# Shaping a nanobody against a Desulfuribacillus protein

A glutamate in a loop of the target meets the nanobody through both its backbone and its charged side chain. It belongs to a putative Se/S carrier protein-like domain-containing protein from Desulfuribacillus, of which the sequence below may be a single domain.

Target sequence: MLMIFPTVHWTLCAEKALKSKELEHIVVPVPPHVNEGCGLGIKVDLILKDLVMQIFQQEQIPVEKILGGKC

Starting nanobody: QVQLQESGGGTVQPGGSLKLSCSAAPELTLSTYTVGWFRQAPGQEREFVAGIARFGDNAYYADSVKGRFTISRDNAMNAVYLQMNSVKAEDTAVYYCAANNRRYLSFEEERFDYWGQGTQVTVSS

In silico complex, binder last:
Amino acid sequence: MLMIFPTVHWTLCAEKALKSKELEHIVVPVPPHVNEGCGLGIKVDLILKDLVMQIFQQEQIPVEKILGGKC
Amino acid sequence: QVQLQESGGGTVQPGGSLKLSCSAAPELTLSTYTVGWFRQAPGQEREFVAGIARFGDNAYYADSVKGRFTISRDNAMNAVYLQMNSVKAEDTAVYYCAANNRRYLSFEEERFDYWGQGTQVTVSS
């Protein structure tokens, strides 16, 4: 899944949180047809969605949009 | 090289139960590995079913099997199990056990270095 954040600051906070929990992730440019959030998103295994969203809720990291795990 | 071996496959009626086992060679201590079950139906891509993270019992499931299948680990037996309950015709597939010891948790198929040969599960009346 591709996660899109309101700002680059929040994308970097999200990356730091995923690293500290040892969850595999890839920072990617947001596809050009997506006009929401900032220009950087994070790809994570869709199987980890519930865990990732729980982590972001605990860290108060806002998610603008989630696209299905093919990017 | 075969380093993982699946067993327990067979024919089961819809709504029935089946338990699959994944055993490893002694040099592969499964408690230190992330283990996943994958399945492939004829004409379909192989898909993730369930996984258990290395160093413990944290389990993860594909949405299509949540509430019906349970993955577990038995470190004394060096084995991982998939308990399949309330099986449906769509569960018919070859089931594969796979393992990785990567630091960062992932259930992407390409992250798994060790694979079993597969065991057939057939759901039919």
């Amino acid at each position: 899944m591709l996660m899109i954040f309101p700002t680059v600051h929040w994308t970097l906070c999200a990356e730091k949180a995923l690293k500290s929990k040892e969850l595999e992730h890839i920072v990617v440019p947001v596809p050009p047809h997506v006009n929401e959030g900032c220009g950087l998103g994070i790809k994570v295994d869709l199987i980890l969605k519930d865990l990732v969203m729980q982590i972001f809720q605990q860290e108060q990291i806002p998610v603008e949009k989630i696209l299905g795990g093919k990017c | 090289q075969v380093q993982l071996q699946e067993s327990g496959g067979g024919t089961v009626q819809p709504g029935g139960s089946l338990k699959l086992s994944c055993s490893a060679a002694p040099e592969l201590t499964l408690s230190t590995y992330t283990v996943g079950w994958f399945r492939q139906a004829p004409g379909q891509e192989r898909e993730f079913v369930a996984g258990i993270a290395r160093f413990g019992d944290n389990a993860y499931y594909a949405d299509s099997v949540k509430g019906r299948f349970t993955i577990s680990r038995d470190n004394a037996m060096n084995a991982v199990y998939l308990q399949m309950n309330s099986v449906k015709a769509e569960d018919t597939a070859v089931y594969y056990c796979a393992a990785n010891n990567r630091r960062y948790l992932s259930f992407e198929e390409e992250r798994f270095d060790y694979w079993g040969q597969g065991t057939q599960v057939t759901v039919s009346s």

Every structure and change in binding described here comes from computation, not experiment. Residues are numbered sequentially along each chain, not by an antibody scheme.

The nanobody's CDR3 loop lies along target residues Glu22 to Glu24 and reaches Asp45. Nearby, the target's Ile47, Leu48 and Leu51 form a hydrophobic patch. Each candidate is made from the running best, initially the starting nanobody, and compared with it.

## CDR3 along the acidic loop

What follows from the binder substitutions Tyr104Arg and Ser106Gly, given that Tyr104 rests against the target's Lys19, Glu22, Leu23 and Glu24, and Ser106 against Glu24?

The modelled interface deteriorates, and the candidate cannot be placed reliably. Losing the ring's broad surface or loosening the loop with glycine could be responsible.

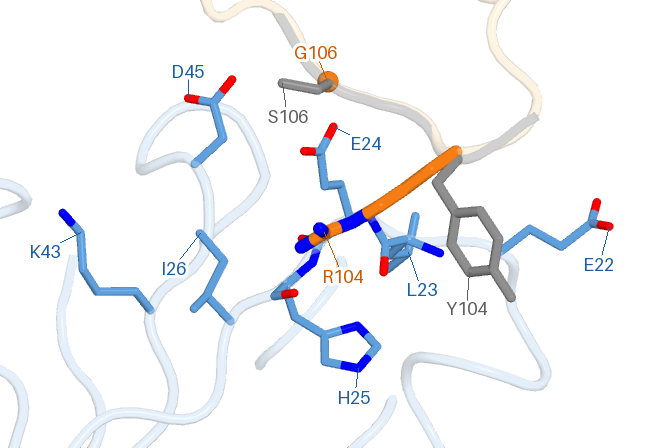
Tyr104Arg and Ser106Gly are overlaid on the earlier pose, with old side chains gray, new ones orange, and target residues including Glu22 and Glu24 blue. Throughout, dashed lines are the polar contacts of just the one model drawn; some don't hold up in repeat predictions, and the text doesn't count them.

In the binder's CDR2, Tyr60 covers the hydrophobic patch. How does Tyr60Met fare with Tyr104Lys, which replaces the ring lying along the target's acidic loop?

This candidate comes out far behind in the prediction, with no dependable binding arrangement. A flexible cation may be a poor replacement for the ring at 104, even near glutamates, though the methionine could also contribute.

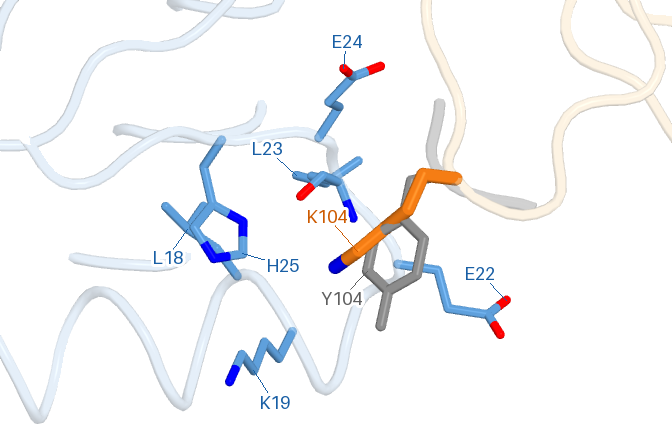
Tyr104Lys is overlaid on the earlier pose beside target Lys19, Glu22, Leu23 and Glu24.

The binder's Leu105 makes backbone hydrogen bonds with target Glu22 and Glu24 and touches Leu23 and Leu48. Its Arg111 forms a salt bridge with target Glu24. What do Leu105Trp and Arg111Ser do?

The predicted effect is strongly negative, so the starting nanobody remains the running best. Added bulk and a lost charge pair are possible causes in this setting, but there is no trustworthy structure to check either against.

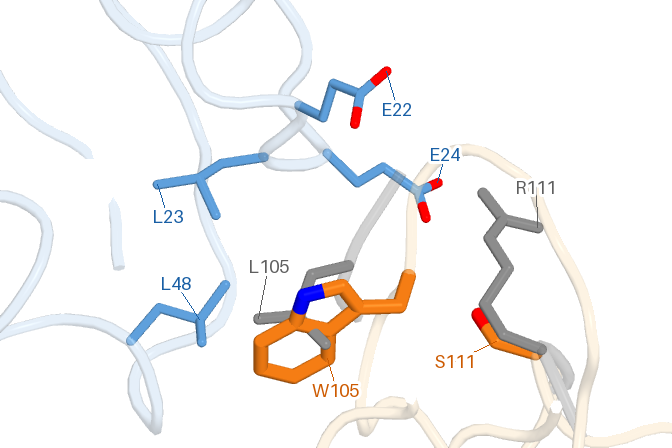
Leu105Trp and Arg111Ser are set on the earlier pose near target Leu23, Glu24 and Leu48.

What if Leu105Trp, beside the same target leucines, comes with Glu108Trp? The binder's Glu108 contributes a backbone hydrogen bond to target Asp45.

The modelled interface improves greatly, and this candidate becomes the running best, carrying both tryptophans forward. Trp105 keeps the leucine's contacts and extends to target Leu51, which binder Tyr60 no longer touches. Trp108 retains the backbone bond and spreads over the target's Glu24, Ile26, Lys43, Val44 and Asp45.

The large rings probably bury more surface, and removing a negative charge near Glu24 and Asp45 may also help. Neither substitution is tested alone, so the gain belongs to the pair.

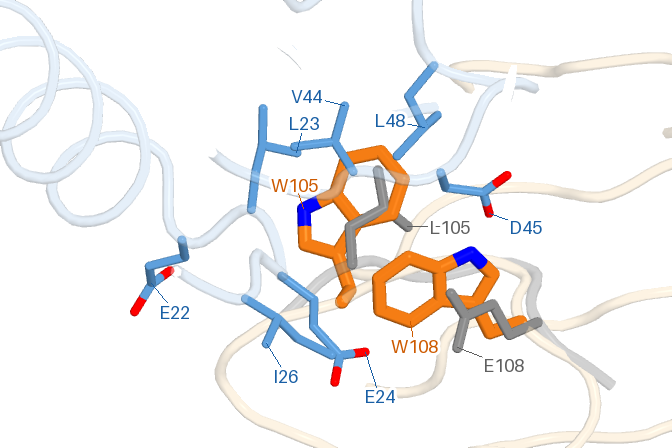
Leu105Trp and Glu108Trp appear with target Leu23, Glu24, Ile26, Val44, Asp45 and Leu48.

## Around Glu24 and the hydrophobic patch

In the running best, Ser106 hydrogen-bonds to target Glu24, and Arg111 pairs with its charge. What is the effect of Ser106Asp and Arg111Asp?

The candidate underperforms severely in silico and finds no convincing placement. Repulsion is a likely reason, since both new carboxylates would sit near Glu24.

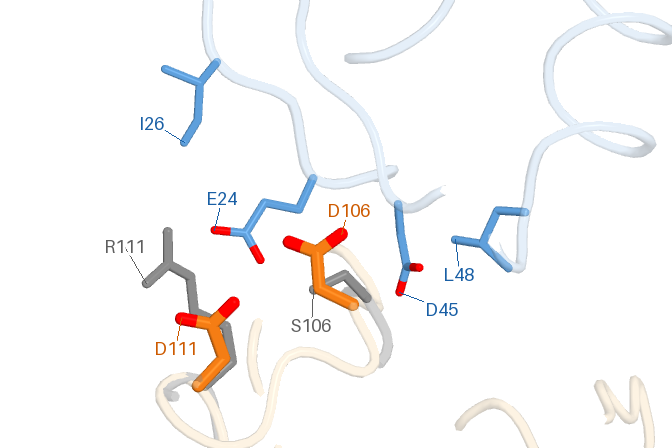
Ser106Asp and Arg111Asp are superimposed on the earlier pose near target Glu24 and Asp45.

The binder's Tyr60 now touches target Ile47 and Leu48. How does Tyr60Leu fare alongside Arg111Gly, which replaces the salt-bridge partner of target Glu24?

It falls far behind in the prediction, and its contacts are uncertain. Leucine keeps hydrophobic character at 60, but glycine has no side chain to offer Glu24, which may account for part of the loss.

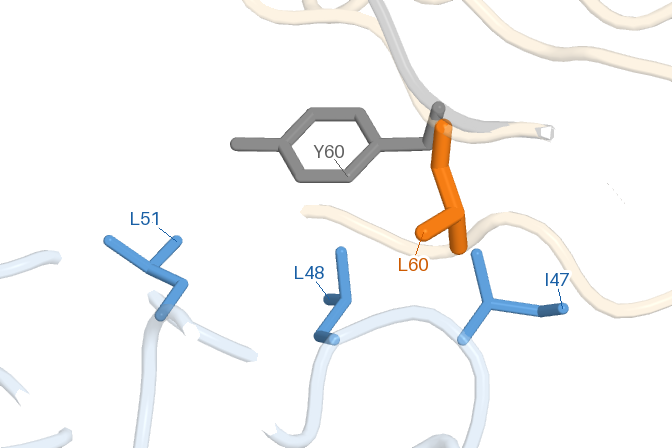
Tyr60Leu is laid onto the earlier pose by target Ile47, Leu48 and Leu51.

The binder's Phe107 leans on target Ile47 and Leu48 and bonds through its backbone to Asp45, while its Trp108 covers the surface around target Ile26 and Val44. What comes of Phe107Asn with Trp108Phe?

The modelled interface deteriorates sharply, leaving no reliable pose. Polar asparagine probably suits the hydrophobic patch poorly, and the smaller ring at 108 may cover less of the target.

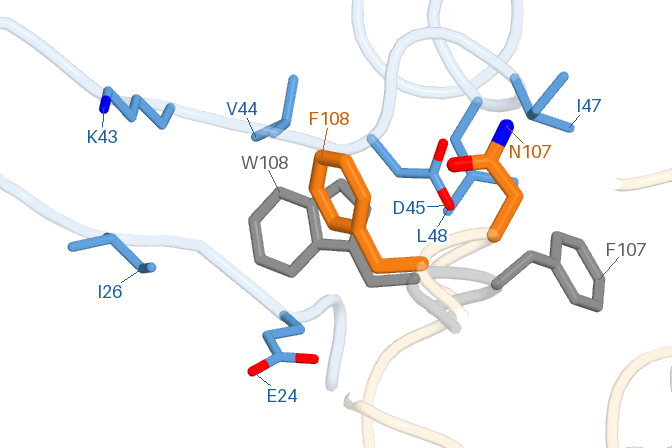
Phe107Asn and Trp108Phe are overlaid on the earlier pose among target Ile26, Val44, Asp45, Ile47 and Leu48.

How do Ser106Gly and Arg111Phe perform in place of the binder side chains that give target Glu24 a hydrogen bond and a salt bridge?

The predicted effect is large and negative, and the binding geometry is unresolved. Neither replacement has a side-chain hydrogen-bond donor, so the carboxylate may be left short of polar partners.

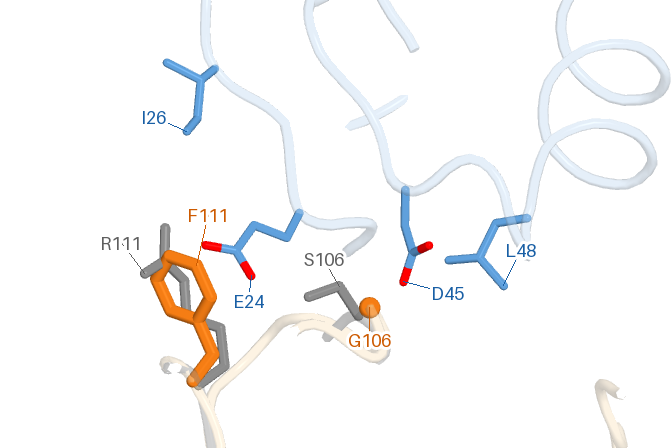
Ser106Gly and Arg111Phe are set on the earlier pose near target Glu24, Ile26 and Asp45.

## The flanks of the acidic loop

The binder's Arg103 forms a salt bridge with target Glu22, while its Tyr60 meets Ile47 and Leu48. What happens with Tyr60Val and Arg103Thr?

This candidate comes out behind in the prediction. Val60 keeps the tyrosine's partners, but Thr103 only grazes Glu22, and binder Trp108 loses touch with target Lys43.

There are gains elsewhere: binder Lys66 pairs with target Asp50, and Trp105 rests on target Glu22 and hydrogen-bonds to the Lys21 backbone. These apparently fail to offset the losses, of which the Glu22 salt bridge may be an important one.

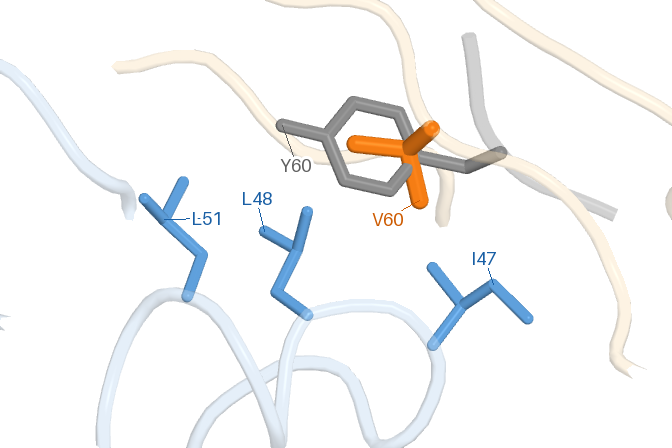
Tyr60Val is shown with target Ile47, Leu48 and Leu51.

What about Tyr104Leu and Arg111Tyr, which replace the binder's ring against target Lys19 and the acidic loop, and its charge beside Glu24?

The pair underperforms in silico. Leu104 still lies along Glu22 to Glu24 but misses Lys19. Tyr111 touches and hydrogen-bonds to Glu24 without pairing charges, and binder Arg103 loses its bridge to Glu22. Reduced coverage and weaker electrostatic attraction are both plausible causes.

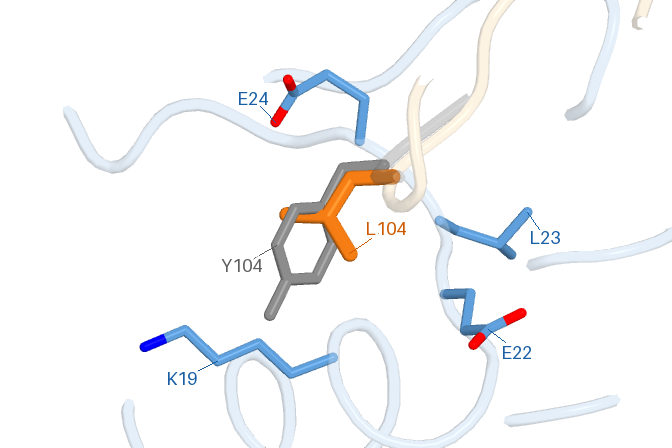
Tyr104Leu appears beside target Lys19, Glu22, Leu23 and Glu24.

Binder residues Ser106 and Arg111 both make polar contacts with target Glu24. Where do Ser106Met and Arg111Lys leave the design?

They leave it far behind in the prediction, without a well-defined pose. Lysine preserves the charge, so a cation at 111 is evidently not enough. Methionine's longer, nonpolar side chain may be poorly suited to the space by Glu24.

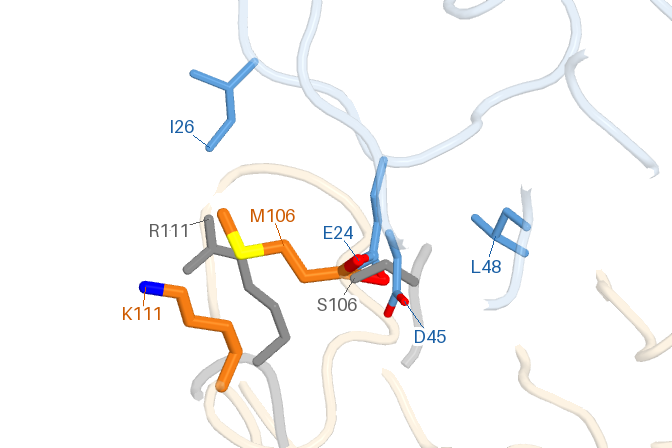
Ser106Met and Arg111Lys are drawn with target Glu24, Ile26, Asp45 and Leu48.

## The middle of CDR3

The binder's Tyr104 lies on the acidic loop, and its Phe107 on target Ile47 and Leu48. What results from Tyr104Arg with Phe107Ala?

The modelled interface deteriorates greatly, and no new contacts can be assigned with confidence. Removing both aromatic faces probably costs packing that neither arginine nor alanine can restore.

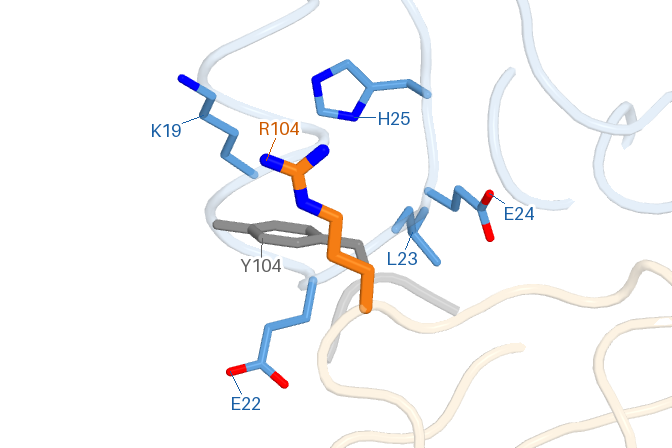
Tyr104Arg is shown near target Lys19, Glu22, Leu23 and Glu24.

How does the binder respond to Ser106Thr, at its hydrogen bond to target Glu24, together with Phe107Asn, over the hydrophobic patch?

It underperforms by a wide margin in silico, with its placement uncertain. Threonine keeps a hydroxyl, so suspicion falls on the loss of phenylalanine, although branching at 106 could also interfere.

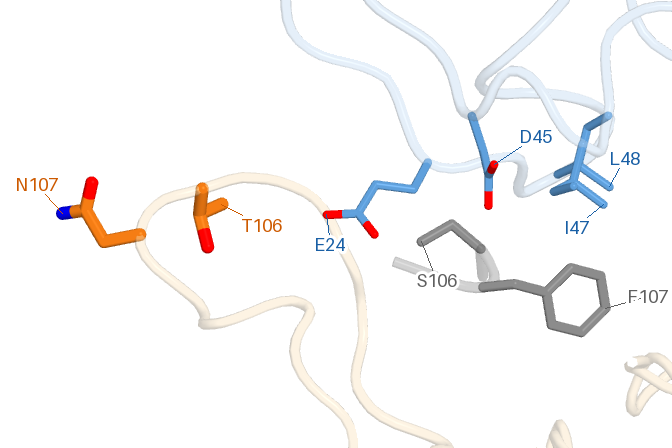
Ser106Thr and Phe107Asn are superimposed on the earlier pose by target Glu24, Asp45, Ile47 and Leu48.

Tyr104Phe removes the hydroxyl from the binder's ring on the acidic loop, and Ser106Asn replaces the serine bonded to target Glu24. What is their joint effect?

The predicted effect is about neutral, and the running best is retained. Phe104 touches the same target residues as tyrosine, suggesting that the ring matters more than the hydroxyl. Asn106 sits against Glu24 and Asp45 without the hydrogen bond, and binder Tyr60 loses contact with Ile47.

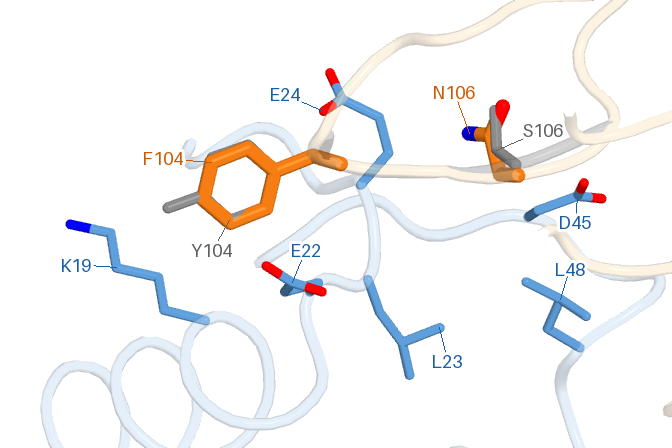
Tyr104Phe and Ser106Asn appear with target Lys19, Glu22, Glu24 and Asp45.

The binder's Trp105 touches target Leu23, Leu48 and Leu51, and its Trp108 reaches strand residues Ile26, Lys43 and Val44. How do Trp105Leu and Trp108Leu compare?

The leucines come out behind in the prediction. Leu105 keeps the backbone bonds but gives up Leu51, which binder Tyr60 touches again, and Leu108 merely brushes Glu24 and Asp45. Hydrophobic character seems insufficient without the reach of the larger rings.

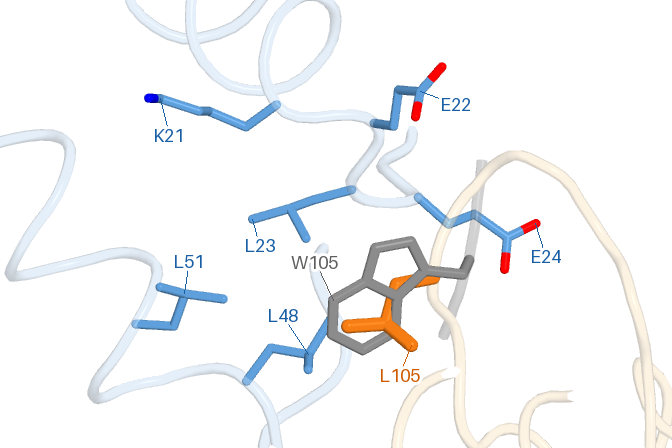
Trp105Leu is drawn among target Glu22, Leu23, Glu24, Leu48 and Leu51.

What if the binder takes Trp105Tyr, against those target leucines, and Ser106Tyr, at the hydrogen bond to Glu24?

The predicted effect is heavily negative, and no credible pose emerges. A ring at 106 may crowd the loop, while tyrosine at 105 may match the leucines less well than tryptophan does.

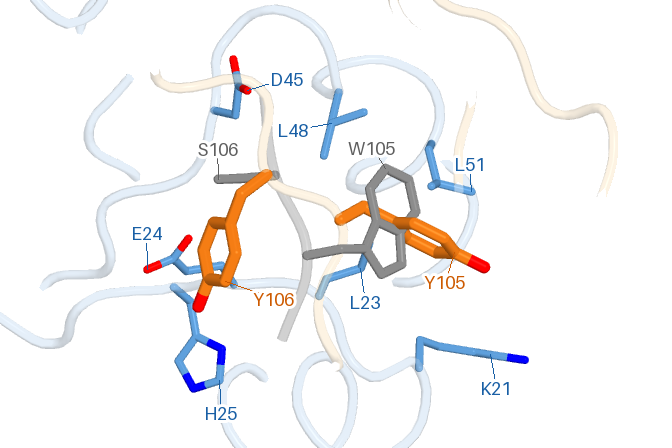
Trp105Tyr and Ser106Tyr are laid onto the earlier pose near target Leu23, Glu24, Leu48 and Leu51.

## CDR1 and the Glu24 contact

Ser31, in the binder's CDR1, has no persistent contact with the target, whereas Arg111 lies against target Glu24 in a salt bridge. What do Ser31Tyr and Arg111Ser bring?

This candidate outperforms the running best in silico and replaces it. Ser111 hydrogen-bonds to Glu24, Tyr31 also makes no lasting contact, and Arg54 in CDR2 gains a salt bridge with target Glu22.

The new bridge may compensate for the old one, but the contacts do not reveal which substitution brings it about. Arg111Ser also appears in an earlier candidate that falls far behind, with Ser31 and Glu108 still present, so its value may depend on the rest of the binder.

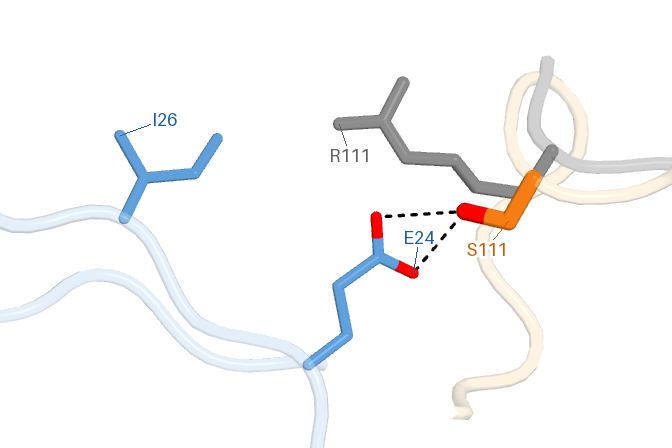
Arg111Ser is shown beside target Glu24 and Ile26.

## The whole interface

The best design overall carries Ser31Tyr, Leu105Trp, Glu108Trp and Arg111Ser. It comes out far ahead of the starting nanobody in the prediction, with a confidently modelled interface.

Final sequence: QVQLQESGGGTVQPGGSLKLSCSAAPELTLYTYTVGWFRQAPGQEREFVAGIARFGDNAYYADSVKGRFTISRDNAMNAVYLQMNSVKAEDTAVYYCAANNRRYWSFWEESFDYWGQGTQVTVSS

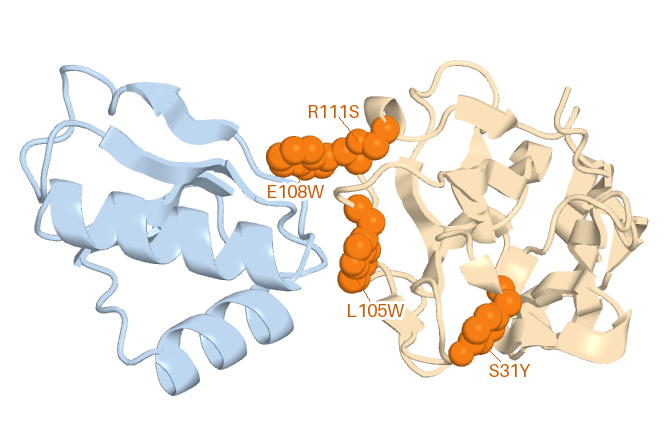
The final complex has the target in pale blue and the binder in pale orange, with side chains that differ from the start as orange spheres.

The predictions favor an aromatic CDR3 held by backbone hydrogen bonds to the target's Glu22, Glu24 and Asp45. On the binder, this means tyrosine or phenylalanine at 104 along the acidic loop, phenylalanine at 107 on the hydrophobic patch, and tryptophans together at 105 and 108, reaching the target's leucines and strand residues. The binder's framework Phe48 and CDR2 Tyr60 add cover on the patch.

Around that core, they favor polar partners for the target's glutamates: binder arginines at 54 and 103 for Glu22, and small hydrogen-bonding residues at 106 and 111 for Glu24. Position 111 need not be charged.

They disfavor candidates with a flexible cation at 104, no ring at 107, leucines at both 105 and 108, acids facing Glu24, or glycine or a bulky residue at 106. Because every candidate changes two positions, each single-position preference remains an inference.